# Redesigning a minibinder surface against the ribosome maturation factor RimP

The target is the ribosome maturation factor RimP from a Bacteroidota bacterium.

Target sequence: MISKEIVRELVEERIEGTDIFIVSIDISSGNKILVTIDADSGVSIEKCMSVSRNVEHNLDREEQDFALEVTSFGLTSAFVLARQYNKYIGKKIEVSNHESKKIKGTLLKFNDNELSLELDLTKKEIKSGVEATIIISFDDIKESKAIISFKK

Starting binder, 72 residues: GLIVILEDIDGTEYEVDLSDDTPAKIIIEDGYLIIIDADGNVLQRVRMPRSSSRKPNPTEEDYNITIRYVRR

The two are predicted to dock like this:
Amino acid sequence: MISKEIVRELVEERIEGTDIFIVSIDISSGNKILVTIDADSGVSIEKCMSVSRNVEHNLDREEQDFALEVTSFGLTSAFVLARQYNKYIGKKIEVSNHESKKIKGTLLKFNDNELSLELDLTKKEIKSGVEATIIISFDDIKESKAIISFKK
Amino acid sequence: GLIVILEDIDGTEYEVDLSDDTPAKIIIEDGYLIIIDADGNVLQRVRMPRSSSRKPNPTEEDYNITIRYVRR
């Protein structure tokens, strides 16, 4: 069985000093290696290739054969790391609470404890004085994910 | 060999099988996947379909990216 720790070390060597970070490493039966990465400025094909090369070329297939995939974090997948919010500052996200109620807004900022969203208020809400900016504790968040826009 | 797999938001996959040589750069530009060597020469240009139905000029941001090594 190929060591997850060795795979992690190989990925970490390549991503040191970059904006790339590991989301997950999964090794399944038959030595099927899946590395999922993300990056503060977004994942490019070049970033995936660079990580993939360092893993592929530094494992010895004659010792243990393997299958390798390096993939970007899914466009519509729920975030799994706090660092993933960086890419979405100034962009639309959807936040779900533990009761599966969803709030959409523009991510303004976040820290270890909370995030703030700017909401798109209705005319009624504006007239009634509803605050456009809300703060949500991470303790109250079940999941967050990107809202994909079809704009040019 | 090296395989580049791009999946759009609709779940449509585009797959490009590259040679064993490692290109210096791969980008998406003007609806093409472009493979470039260390000298800046275009090695390969692959037309990407416009099946991301509402985005006429997709960029790398519009895809989930997977790099797969095919076993020998």

The structures and binding effects described here were all computed from structure-based predictions; none was measured.

## The edge strands

The first round made one substitution, E7I, in the binder's first strand. E7 had no steady contact with the target. The change was predicted to leave affinity about where it was, so the parent sequence stayed as it was. I7 only grazed target L75, and the binder's Y69 lost its packing on target S52. A nonpolar side chain probably gains little where it finds so little surface to cover.

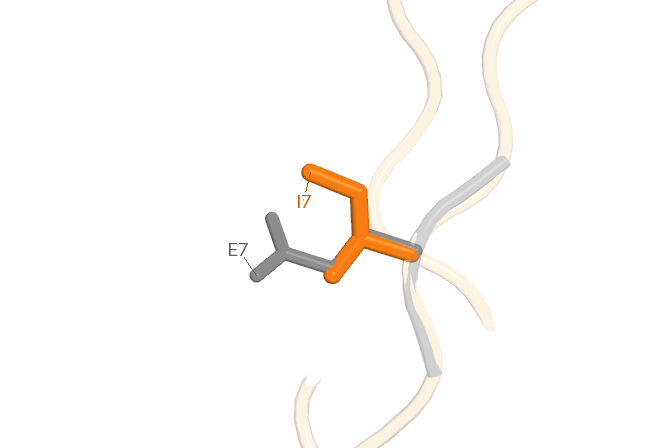
Close-up of E7I, with the old side chain in gray and the new one in orange; no target residue (these would be blue) is close enough to be drawn. Each close-up shows one of several predicted models, with close polar atoms joined by dashes; the text follows the consensus of the predictions, so the two can differ.

The next round combined Y63F + Y69M. Y63, in a loop, lightly touched target S72 and L75. Y69, in the last strand, packed on target S52 and E56 and paired through its backbone with target L68. The double mutant was predicted to bind better, and both substitutions were carried forward. F63 touched the same residues as before, while M69 kept its contacts and added packing on the side chain of target L68. The nonpolar match between methionine and leucine may have helped, though this round could not separate the two changes.

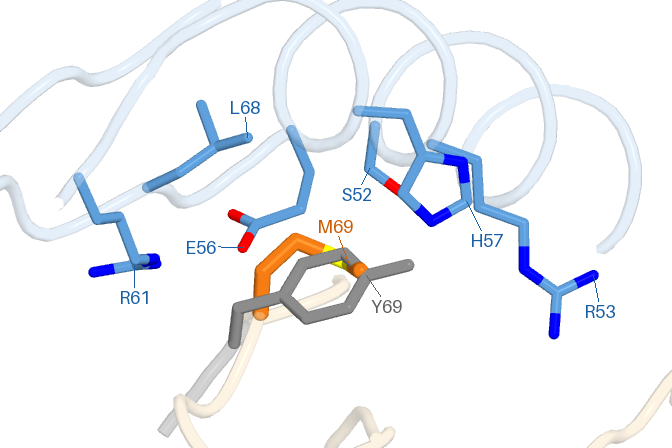
Close-up of Y69M beside target residues S52, E56, R61 and L68.

R54F + T66N came next. R54, on the binder's helix, packed on target F150. T66, in the last strand, packed on target E69 and T71 and hydrogen-bonded to T71. This pair was predicted to bind more weakly, and the parent sequence was kept. F54 lost its steady contact with the target, and N66 hydrogen-bonded to E69 instead of T71. The exchange of hydrogen-bond partners may have been unfavorable, but either substitution could carry the cost.

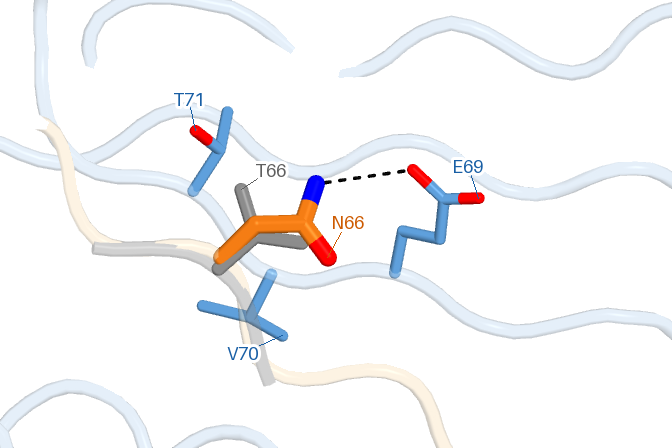
Close-up of T66N with target residues E69, V70 and T71.

Then came E60I + R68M. The side chain of E60, in a loop, hydrogen-bonded to the backbone of target I45 and packed on I45 and S44. R68, in the last strand, formed a salt bridge with target E69. Together the substitutions were computed to be unfavorable, so neither was kept. I60 had no steady contact, and M68 still packed on E69 but without the salt bridge. Neither nonpolar side chain could replace the polar interaction it removed, which is a plausible reason for the loss.

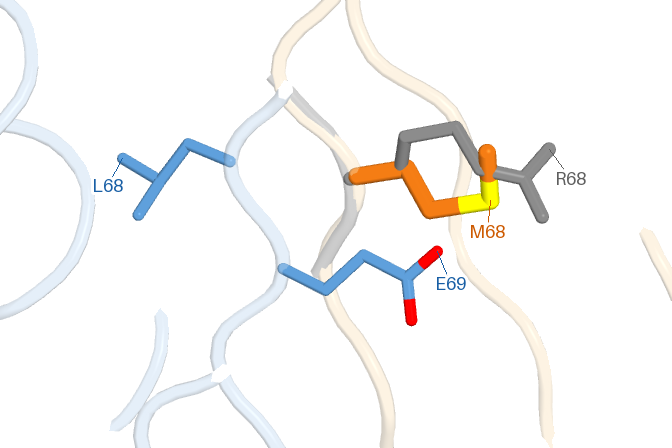
Close-up of R68M with target residues L68 and E69.

## N64, the helix and the inner strand

N64T was tried alone. N64 packed on target G74, and its side chain hydrogen-bonded to the backbone of target L75. Predicted affinity hardly moved, and the parent sequence did not change. T64 kept only light contacts, spread from T71 to L75. The hydrogen bond was apparently worth little overall in this model.

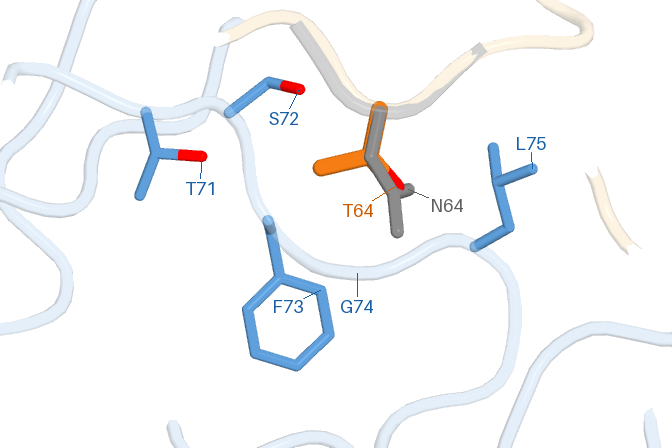
Close-up of N64T with target residues T71, S72, F73, G74 and L75.

The following round paired L2F + R54Y. L2, in the first strand, packed on target M49, and R54 again packed on F150. The pair was predicted to bind much more weakly, and it was dropped. F2 packed on target S52 and R53 instead of M49, Y54 had no steady contact, and the whole binder shifted on the target. The bulkier ring at position 2 may not have fitted against M49, although the two effects were not separated.

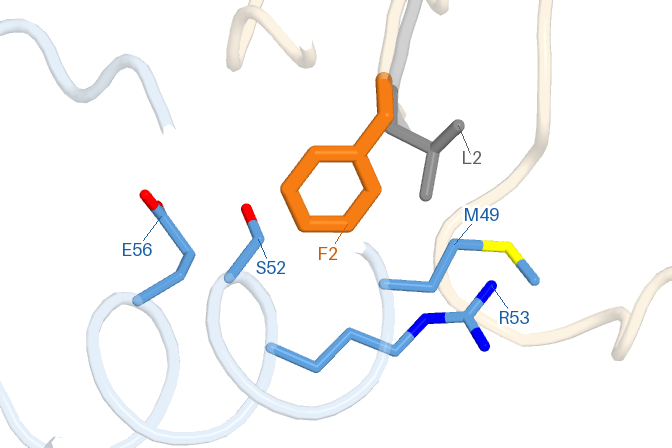
Close-up of L2F with target residues M49, S52, R53 and E56.

T22I + R54K followed. In the parent sequence of that moment, T22, in a loop, had no steady contact with the target, while R54 packed on F150. The result was predicted to be level with the parent sequence, which stood. Neither I22 nor K54 made a steady contact. Lysine keeps arginine's positive charge, yet the packing on F150 disappeared without a visible penalty, which suggests that this contact contributed little.

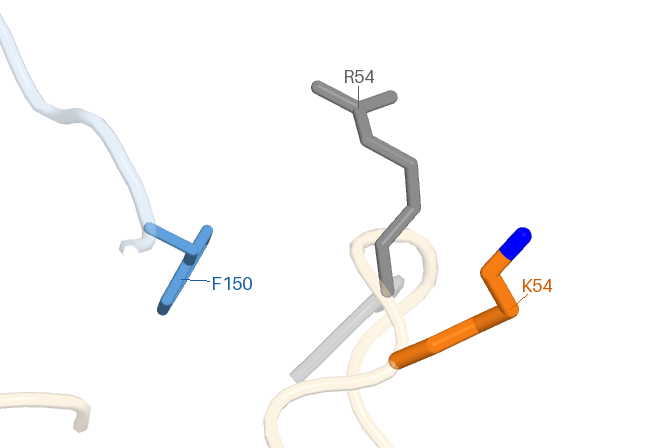
Close-up of R54K with target residue F150.

I26V trimmed a side chain on the binder's third strand, where I26 packed on target I45 and M49. Computed affinity was essentially unchanged, and isoleucine stayed. V26 packed on the same two residues. Valine is slightly smaller but just as nonpolar, which probably explains the small effect.

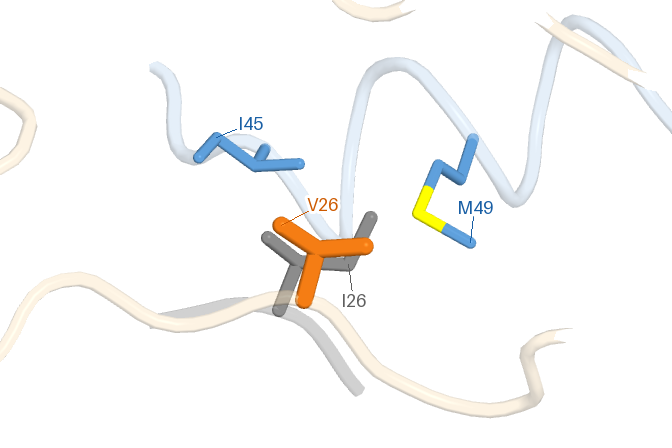
Close-up of I26V with target residues I45 and M49.

## Loops and the strand beside them

Three substitutions arrived together: S52M + E61Y + R71P. S52, on the helix, had no steady contact. E61, in a loop, only brushed target L75. R71, near the C-terminus, packed on target R61 and formed salt bridges with target E62 and D65. The trio was predicted to bind more tightly, and all three substitutions entered the parent sequence. M52 still made no steady contact, P71 kept its packing on R61 but lost the salt bridges, and Y61 packed on target G42, V43 and S44. Tyrosine's large aromatic surface is a likely contributor, but the round did not isolate it.

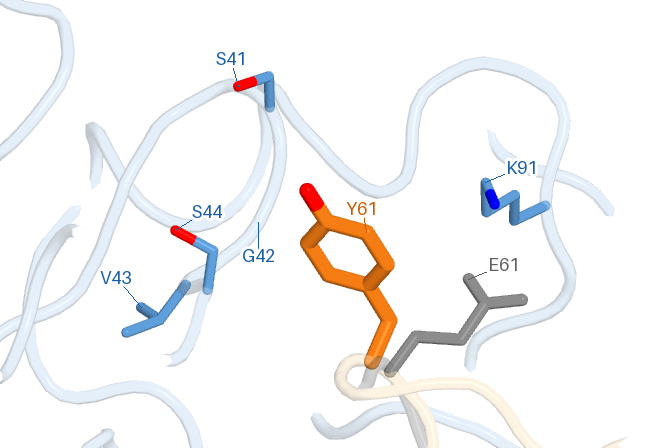
Close-up of E61Y with target residues S41, G42, V43, S44 and K91.

A24S tested a small residue on the third strand, where A24 lightly touched target M49 and R53. Predicted affinity was about the same, and alanine was retained. S24 lightly touched I45 and E46 instead, and several neighboring contacts were rearranged. Both side chains are small, so a modest effect is unsurprising.

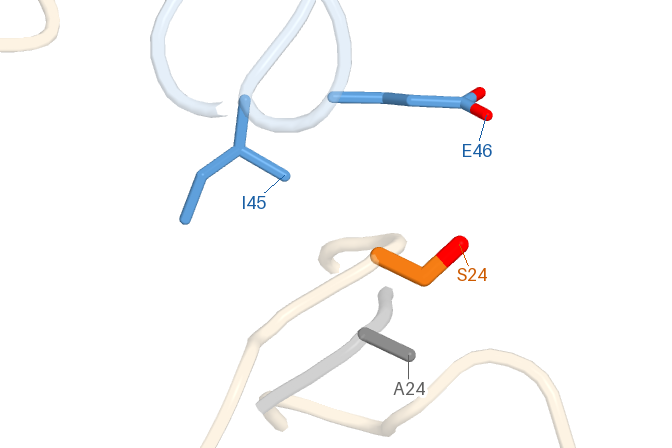
Close-up of A24S with target residues I45 and E46, the old binder laid onto the new pose.

T22I returned, this time alone; T22 still had no steady contact in the parent sequence. The computed change was again negligible, so the parent sequence was left alone. I22 now packed on target M49, a sensible nonpolar pairing, but the binder's I26 lost its own packing on M49. The gain and the loss may have offset each other.

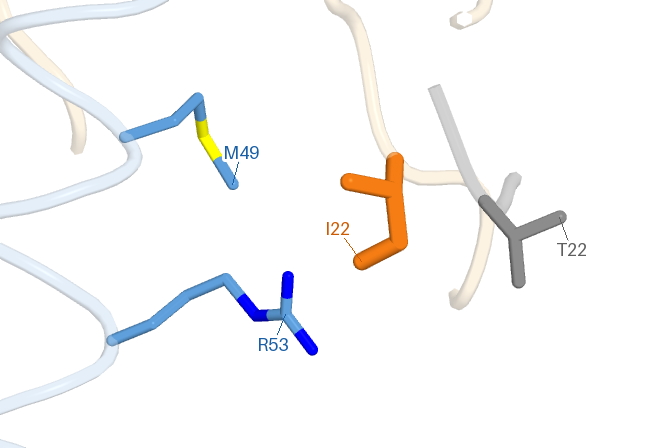
Close-up of T22I with target residues M49 and R53, the old binder laid onto the new pose.

## The C-terminal end and the F150 side

M69Y put tyrosine back in the last strand. M69 packed on target S52, E56 and L68. The reversal was predicted to bind worse, and methionine was kept. Y69 held S52 and E56 and the backbone pairing with L68, but lost its side-chain packing on L68. Since this substitution stood alone, it supports methionine here, probably because of its nonpolar fit to that leucine.

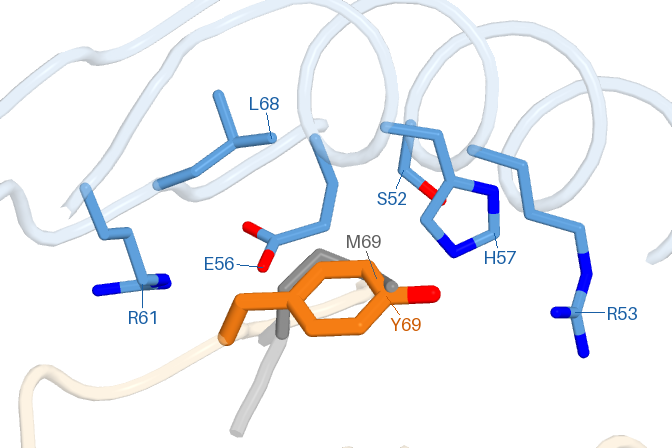
Close-up of M69Y with target residues S52, E56, R61 and L68.

R54V removed the helix arginine that packed on target F150. Predicted affinity stayed nearly level, and R54 was retained. V54 only grazed F150. As with lysine, losing most of this contact had little computed cost.

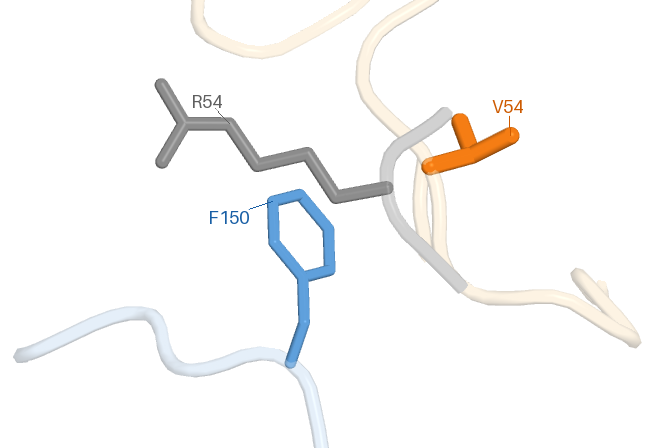
Close-up of R54V with target residue F150.

P71F placed an aromatic ring near the C-terminus, where P71 packed on target R61. It was computed to be strongly unfavorable, and proline stayed. Yet F71 also packed on R61, and the binder's L6 even gained packing on target I45. The contacts do not explain so large a drop.

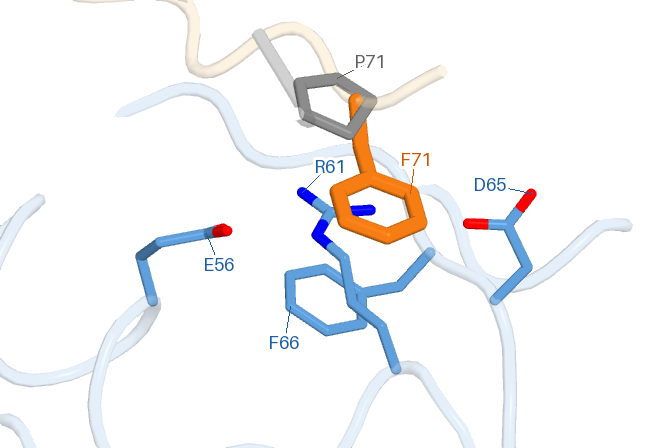
Close-up of P71F with target residues E56, R61, D65 and F66.

K55Q + E60K + D62E changed three loop residues. K55 had no steady contact, E60 packed on target S44 and I45 and hydrogen-bonded to the backbone of I45, and D62 brushed target L75. Predicted affinity decreased, and none of the three was adopted. Q55 packed on target F150 and E62 on L75, but K60 only grazed F150 and K152, and the binder shifted. Placing a positive charge near the positively charged K152 may have hurt, along with the loss of E60's hydrogen bond.

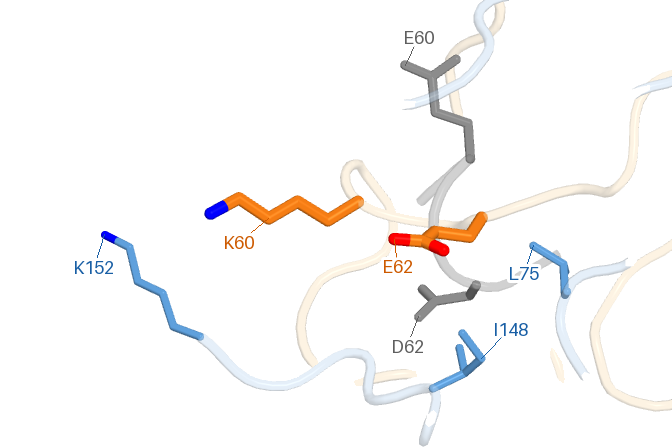
Close-up of E60K and D62E with target residues L75, I148 and K152, the old binder laid onto the new pose.

P58L altered a loop residue, P58, that had no steady contact with the target. It was predicted to bind better, and L58 joined the parent sequence. L58 packed on target F150, a nonpolar side chain meeting an aromatic one, which is the likeliest reason. Other contacts moved too, including a new hydrogen bond from the binder's T22 to target R53.

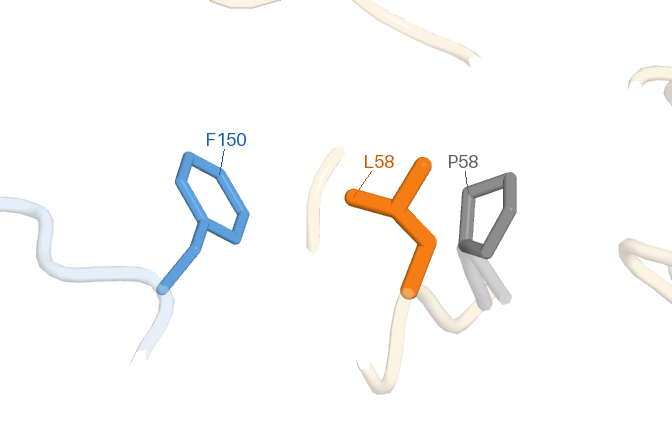
Close-up of P58L with target residue F150.

N64Q revisited the last strand, where N64 now hydrogen-bonded to the backbone of target S72. The prediction showed no meaningful change, and asparagine remained. Q64 kept that bond, added one to T71 and packed on F73 and G74. Those extra contacts brought no computed benefit, and the model does not show why.

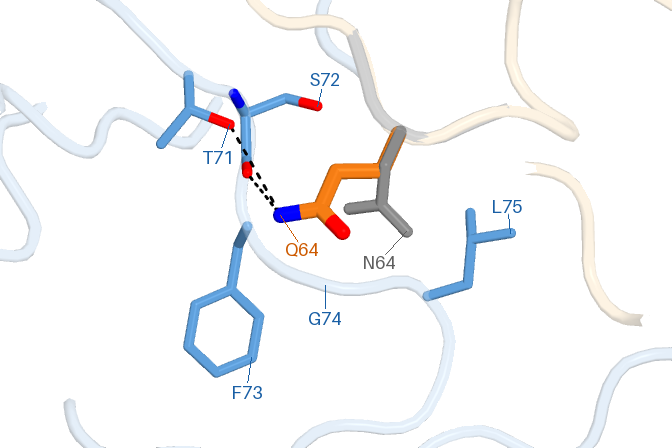
Close-up of N64Q with target residues T71, S72, F73, G74 and L75.

## The final design and what this target wants

That was the last round. The best design carries Y63F, Y69M, S52M, E61Y, R71P and P58L, and is predicted to bind far more tightly than the starting binder.

Final binder: GLIVILEDIDGTEYEVDLSDDTPAKIIIEDGYLIIIDADGNVLQRVRMPRSMSRKPNLTEYDFNITIRMVPR

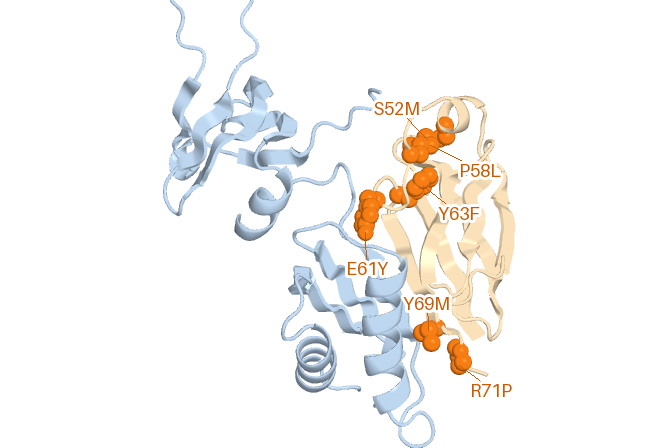
The whole final complex, target in pale blue and binder in pale orange, with the side chains that differ from the start as orange spheres.

The predictions favor a binder whose last strand lies along target residues L68 to S72. There, I65 and I67 cover nonpolar surface around I45, C48 and M49, though neither was varied. Position 69 wants methionine rather than tyrosine, the clearest result in that strand. R68 suits the negative charge of target E69, and T66 bonds to T71; replacing either coincided with weaker predicted binding, but always alongside another change.

In the loops, a nonpolar residue at 58 is favored against F150. Tyrosine at 61 is promising against G42 to S44, though it was never tested alone. E60 is best left in place: isoleucine and lysine there both appeared in weaker combinations.

Positions 22, 26 and 64 tolerated the substitutions tried, as did 54 with lysine or valine. The predictions advise against phenylalanine at 71 and urge caution with it at 2, where a second substitution clouds the verdict. More contacts alone, as N64Q showed, need not mean better predicted binding.